# Fitting a minibinder to a cold shock domain

How does a protein grip a surface where flat aromatic rings lie among charged and polar side chains? Covering the rings shields them from water, but any polar group buried along with them needs a new partner. That is the problem posed by this site on a cold shock domain-containing protein from *Ferruginivarius sediminum*.

The target sequence: MESTARVFPTMQNQQVPAASMTGTIKWFNTEKGYGFVRPDDGSSDIFLHITALKRANLDNVPEGAAITFEMVEAQKGRQVSKVVTVDPSTAPAKTPQGAPRGRPNGG

The starting design, a helical minibinder of 91 residues: KKKKKKKKKGKLRKILRSKGMTDEQIELAIPLIIGFMAQERGNYDEEEIEEIEDEVEDMDEEGFEKIKKFLKENKDYVPPDFKEVLKIIIS

None of these binders has been made or assayed, so every structure and outcome is computed. Each round mutates the working design, the best so far, and is judged against it.

## Helix 5 and the loop before it

What does D76N do by removing a charge from a binder loop? It leaves predicted binding about the same. Neither Asp76 nor its amide replacement holds a steady contact with the target, so there seems little to gain or lose. The starting sequence remains the working design.

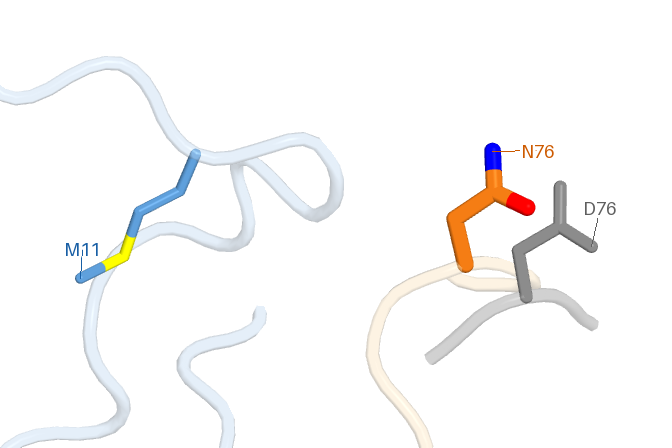
D76N is shown with target Met11, the old side chain in gray, the new in orange and the target in blue. Here and below, any dashes link polar atoms that lie close in one sampled model; the text follows the consensus of the predictions, so the two can differ.

What comes of trading a ring for an amide in helix 5, with F82Q? The result is a better predicted binder. Binder Phe82 rests against target His49, whereas Gln82 hydrogen-bonds to target Thr51 and Gln79. Elsewhere, the backbone of binder Leu28 bonds to that histidine, and binder Asn74 to the backbone of target Lys76. This polar patch appears to suit a hydrogen-bonding partner, and F82Q is carried forward.

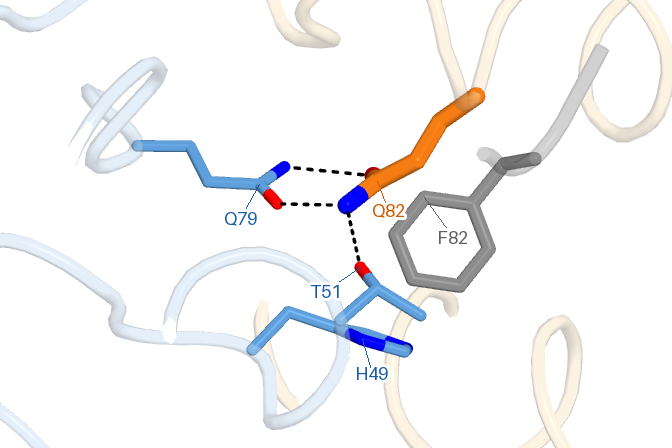
F82Q is shown with target His49, Thr51 and Gln79.

Does length matter when charge is conserved, as in E50D/D81E? The pair makes a poorer predicted binder and is dropped. In helix 3, Asp50 forms a salt bridge with target Lys32, which Glu50 only grazes. In helix 5, Glu81 lies against target Thr51 and Arg55 but lacks Asp81's salt bridge to the arginine. That loss may contribute, though neither mutation is tested alone.

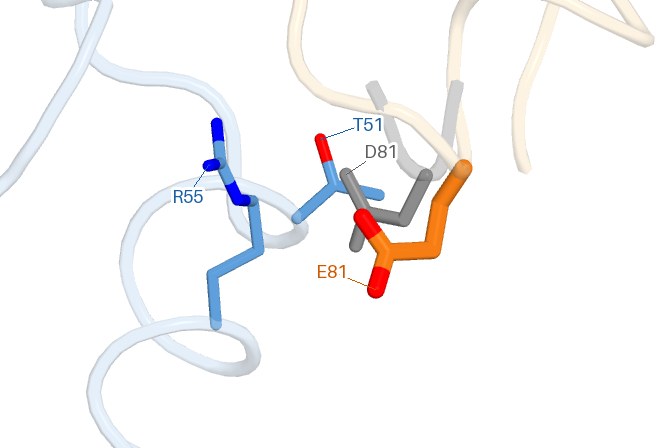
D81E is shown with target Thr51 and Arg55, the old binder overlaid on the new pose.

## Helices 2 and 3 and the aromatic face

How does helix 2 respond to the acid introduced by P31D? This variant is a far poorer predicted binder. Binder Pro31 sits against target Tyr34, and with aspartate there the complex has no reliable modelled arrangement. A plausible cause is the cost of stripping water from a charge beside an aromatic ring. Proline stays.

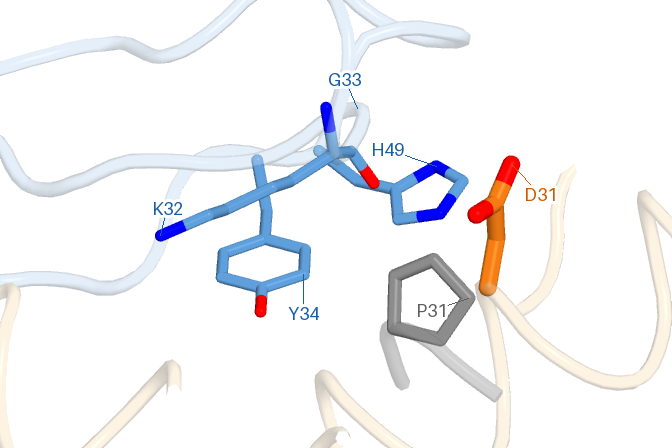
P31D is shown with target Lys32, Gly33, Tyr34 and His49.

What if E46Q neutralizes an acid in helix 3? Predicted binding hardly moves. Binder Glu46 leans on target Trp27, hydrogen-bonds to Asn29 and pairs with Lys32, while Gln46 keeps only the tryptophan contact. Those polar links apparently add little, and the working design is unchanged.

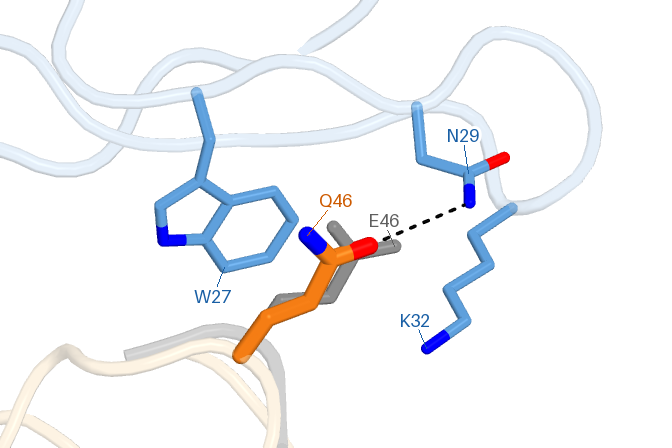
E46Q is shown with target Trp27, Asn29 and Lys32.

And if E46D shortens the same acid instead? The variant is neither a better nor a poorer predicted binder, and is not kept. Asp46 exchanges the glutamate's contacts for a salt bridge with target Lys26. The binder shifts, and its Tyr44 replaces its Gln39 in bonding to the backbone of target Arg78. Gains and losses may roughly cancel.

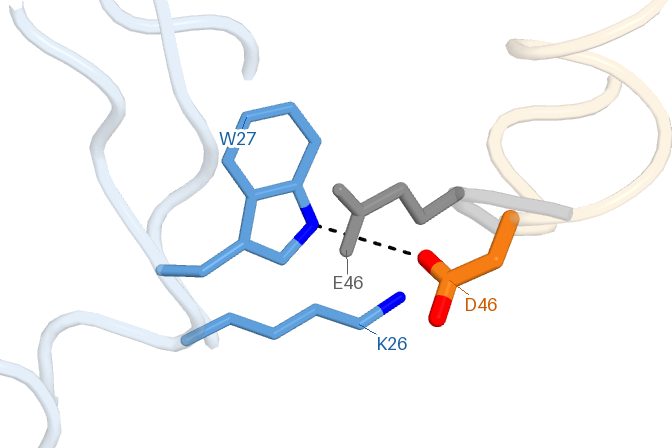
E46D is shown with target Lys26 and Trp27, the old binder overlaid on the new pose.

Can hydrocarbon stand in for an amide in helix 2, through Q39L? It gives a poorer predicted binder, so glutamine stays. Binder Gln39 touches target Phe36 and Gly77 and hydrogen-bonds to the backbone of Arg78. Leu39 retains only the glycine contact. Its side chain cannot hydrogen-bond, which probably accounts for part of the decline.

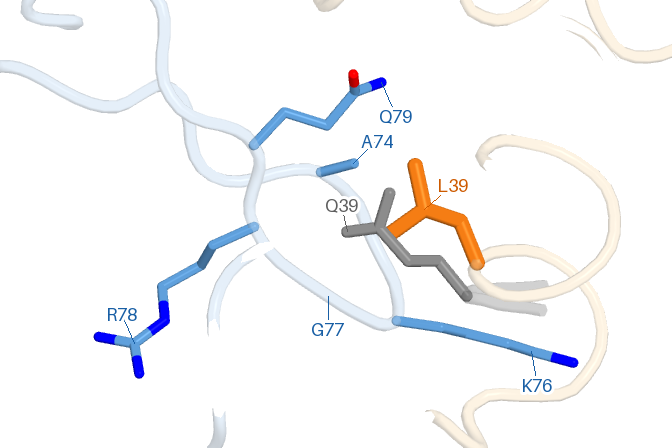
Q39L is shown with target Gly77, Arg78 and their neighbours, the old binder overlaid on the new pose.

What happens when Y44A removes a ring from the loop between these helices? The outcome is a comparable predicted binder, and tyrosine is retained. Like Tyr44, Ala44 contacts target Phe36 and Asp45 and bonds through its backbone to Trp27. The ring seems dispensable for these interactions.

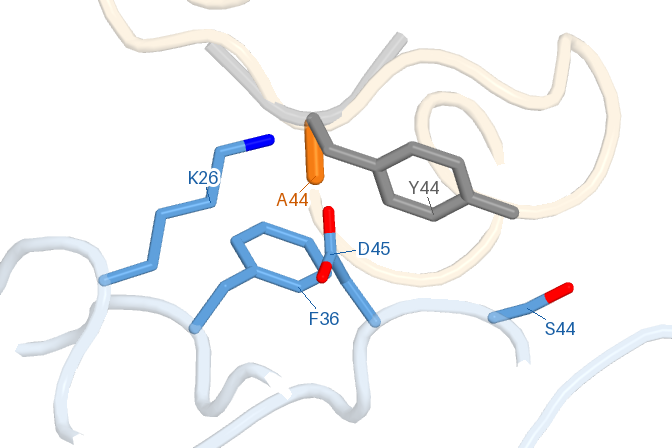
Y44A is shown with target Lys26, Phe36, Ser44 and Asp45.

Is there room in helix 2 for the side chain added by G35D? The variant is a much poorer predicted binder and is discarded. Binder Gly35 just brushes target Phe36 and Phe47, and with aspartate no dependable placement of the binder emerges. Crowding, charge burial or both could be responsible.

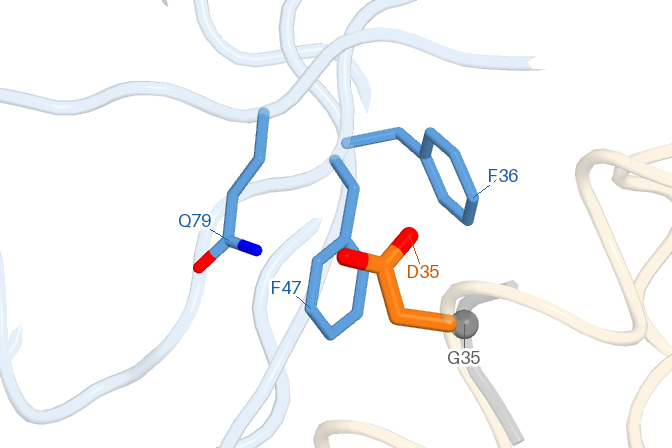
G35D is shown with target Phe36, Phe47 and Gln79, the variant overlaid on the earlier pose.

What does a larger hydrophobic group do nearby, in L32F? This round yields a poorer predicted binder, and leucine stays. Binder Leu32 only skims target Phe47, His49 and Gln79, while Phe32 presses against them all, so the local contacts do not explain the result. The ring may disturb the fit elsewhere, since binder Ala38 loses target Phe36 and binder Asn74 loses its bond to target Lys76.

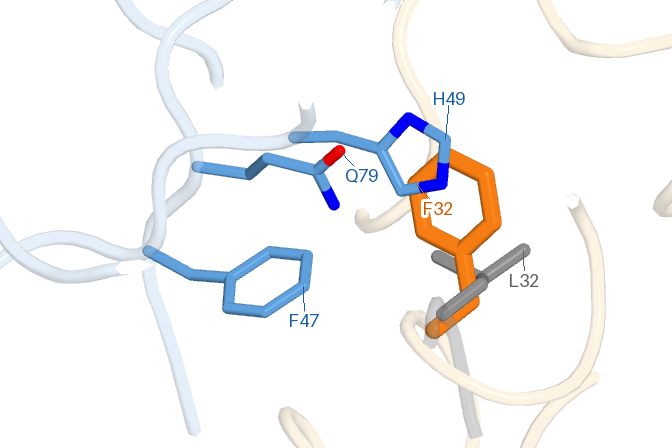
L32F is shown with target Phe47, His49 and Gln79.

How does the design fare when I34L/E53P alters both helices together? It becomes a far poorer predicted binder, and neither mutation is kept. Binder Ile34 lies against target Tyr34, while binder Glu53 hydrogen-bonds to that tyrosine and forms a salt bridge with target Lys32. The variant cannot be placed with confidence. Proline may distort helix 3 as well as removing those polar links, but its effect cannot be separated from the leucine's.

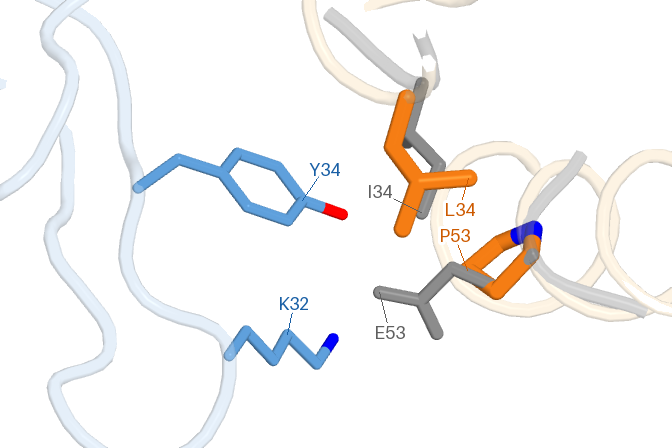
I34L/E53P is shown with target Lys32 and Tyr34, the variant overlaid on the earlier pose.

## The loops and neighbouring helices

Does D76N behave differently now that the binder carries Gln82? Again predicted binding is essentially level. Binder Asp76 lies at the fringe of target Val72, Glu73 and Ala74, and Asn76 settles against the alanine. That contact seems to count for little, and aspartate stays.

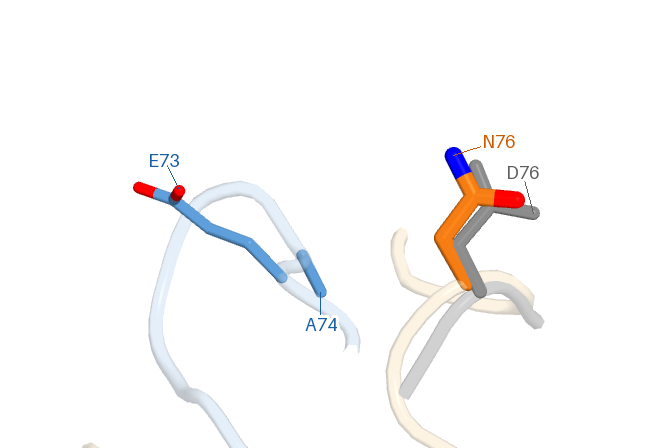
D76N is shown with target Glu73 and Ala74.

What about a short, hydroxyl-bearing side chain in the loop after helix 2, with Y44T? This is a better predicted binder and becomes the working design. Thr44 preserves the tyrosine's backbone bond to target Trp27 and its contacts with Phe36 and Asp45, then adds hydrogen bonds to target Lys26 and Asp45. Since alanine makes no difference here, the gain probably comes from the well-placed hydroxyl more than from smaller size.

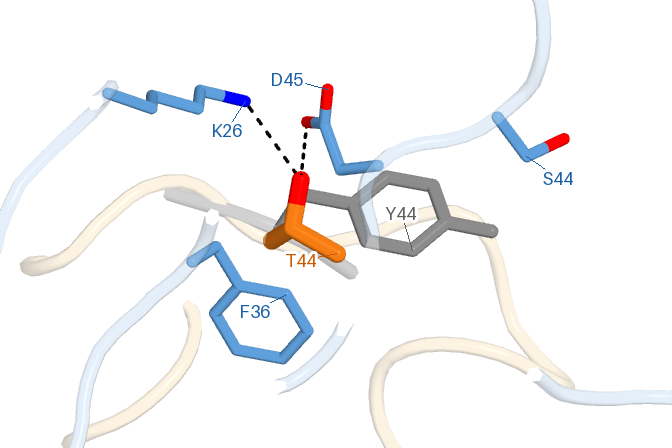
Y44T is shown with target Lys26, Phe36, Ser44 and Asp45.

Back in helix 2, how does P31A compare with the proline? Alanine gives a better predicted binder and is adopted. Binder Pro31 by now touches target Tyr34 and His49, and Ala31 keeps only the tyrosine, so contacts alone do not explain the gain. Alanine may suit the helix better while staying small and, unlike aspartate, uncharged.

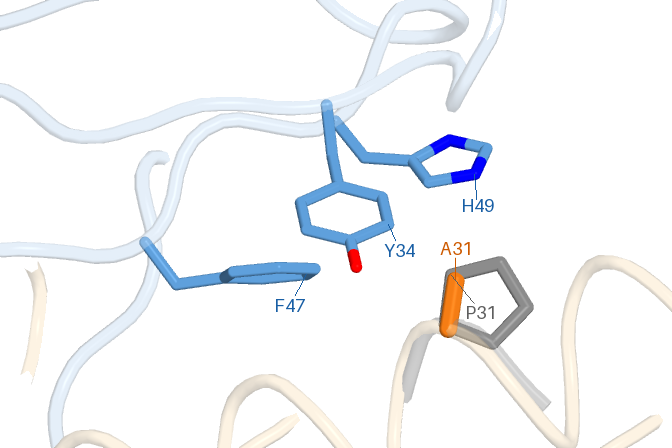
P31A is shown with target Tyr34, Phe47 and His49.

What follows when N74R puts a long, positive side chain in the loop after helix 4? A poorer predicted binder results, so asparagine stays. Binder Asn74 nestles against target Ala74 and Lys76 and hydrogen-bonds to the backbone of Gln75 and Lys76. Arg74 keeps only the interactions with the lysine. The compact amide likely matches this target loop more closely.

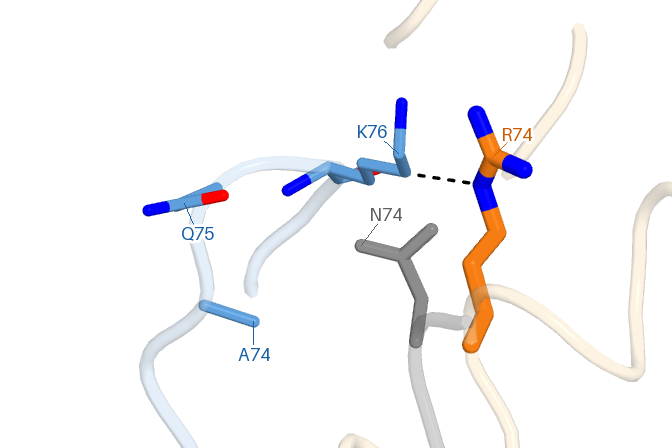
N74R is shown with target Ala74, Gln75 and Lys76.

What is the effect of replacing adjacent acids at the entrance to helix 3, with D45S/E46Y? Together they make a better predicted binder, and both are carried forward. Binder Asp45 gives up its salt bridge to target Lys26, which Ser45 scarcely reaches. Binder Tyr46 keeps the glutamate's contacts with target Trp27 and Lys32 and its hydrogen bond to Asn29, and also lies against that asparagine. Broader coverage by the ring may help, but neither mutation can be credited alone.

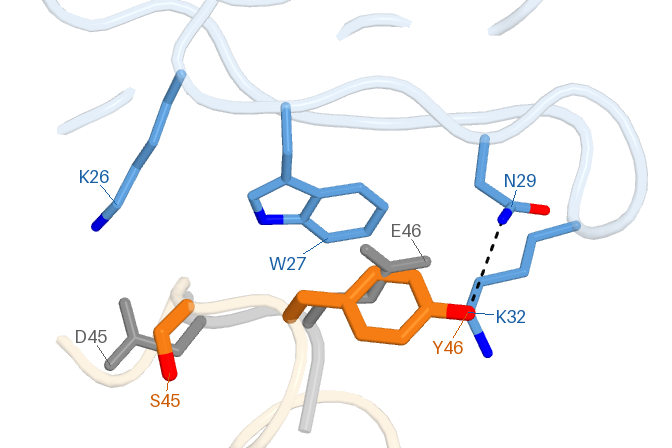
D45S/E46Y is shown with target Lys26, Trp27, Asn29 and Lys32.

## The whole interface

The best design combines P31A/Y44T/D45S/E46Y/F82Q. It is a far better predicted binder than the start, with a confidently modelled interface.

Its sequence: KKKKKKKKKGKLRKILRSKGMTDEQIELAIALIIGFMAQERGNTSYEEIEEIEDEVEDMDEEGFEKIKKFLKENKDYVPPDQKEVLKIIIS

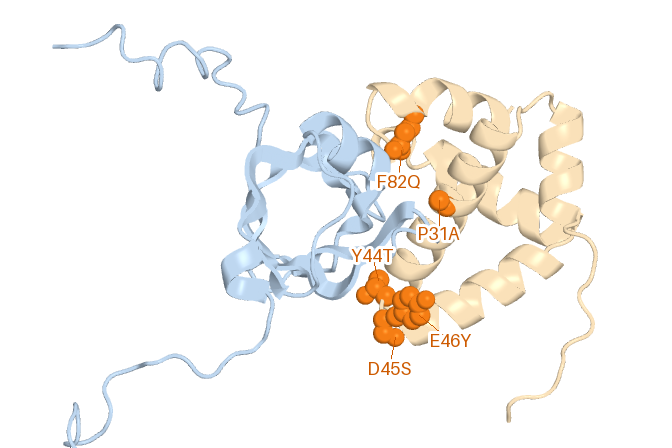
The final complex is shown with the target in pale blue, the binder in pale orange and the side chains that differ from the start as orange spheres.

So what does this target want? Over its aromatic face, the predictions favor small, uncharged binder residues, Ala31 and Gly35, with leucine preferred to phenylalanine at position 32. Binder Ile34 and Ile49 cover target rings and Glu53 links target Lys32 and Tyr34, though none is tested alone.

Around that core, they favor polar groups with the right reach: binder Gln39 and Asn74 against the target backbone, Thr44 beside target Lys26 and Asp45, and Gln82 at target Gln79. Binder Ser45 and Tyr46 are favored as a pair, as is keeping Glu50 and Asp81 opposite target Lys32 and Arg55.

The predictions argue against acids at binder positions 31 and 35, extra bulk at 32, replacing the backbone-binding amides at 39 and 74, and probably proline within helix 3.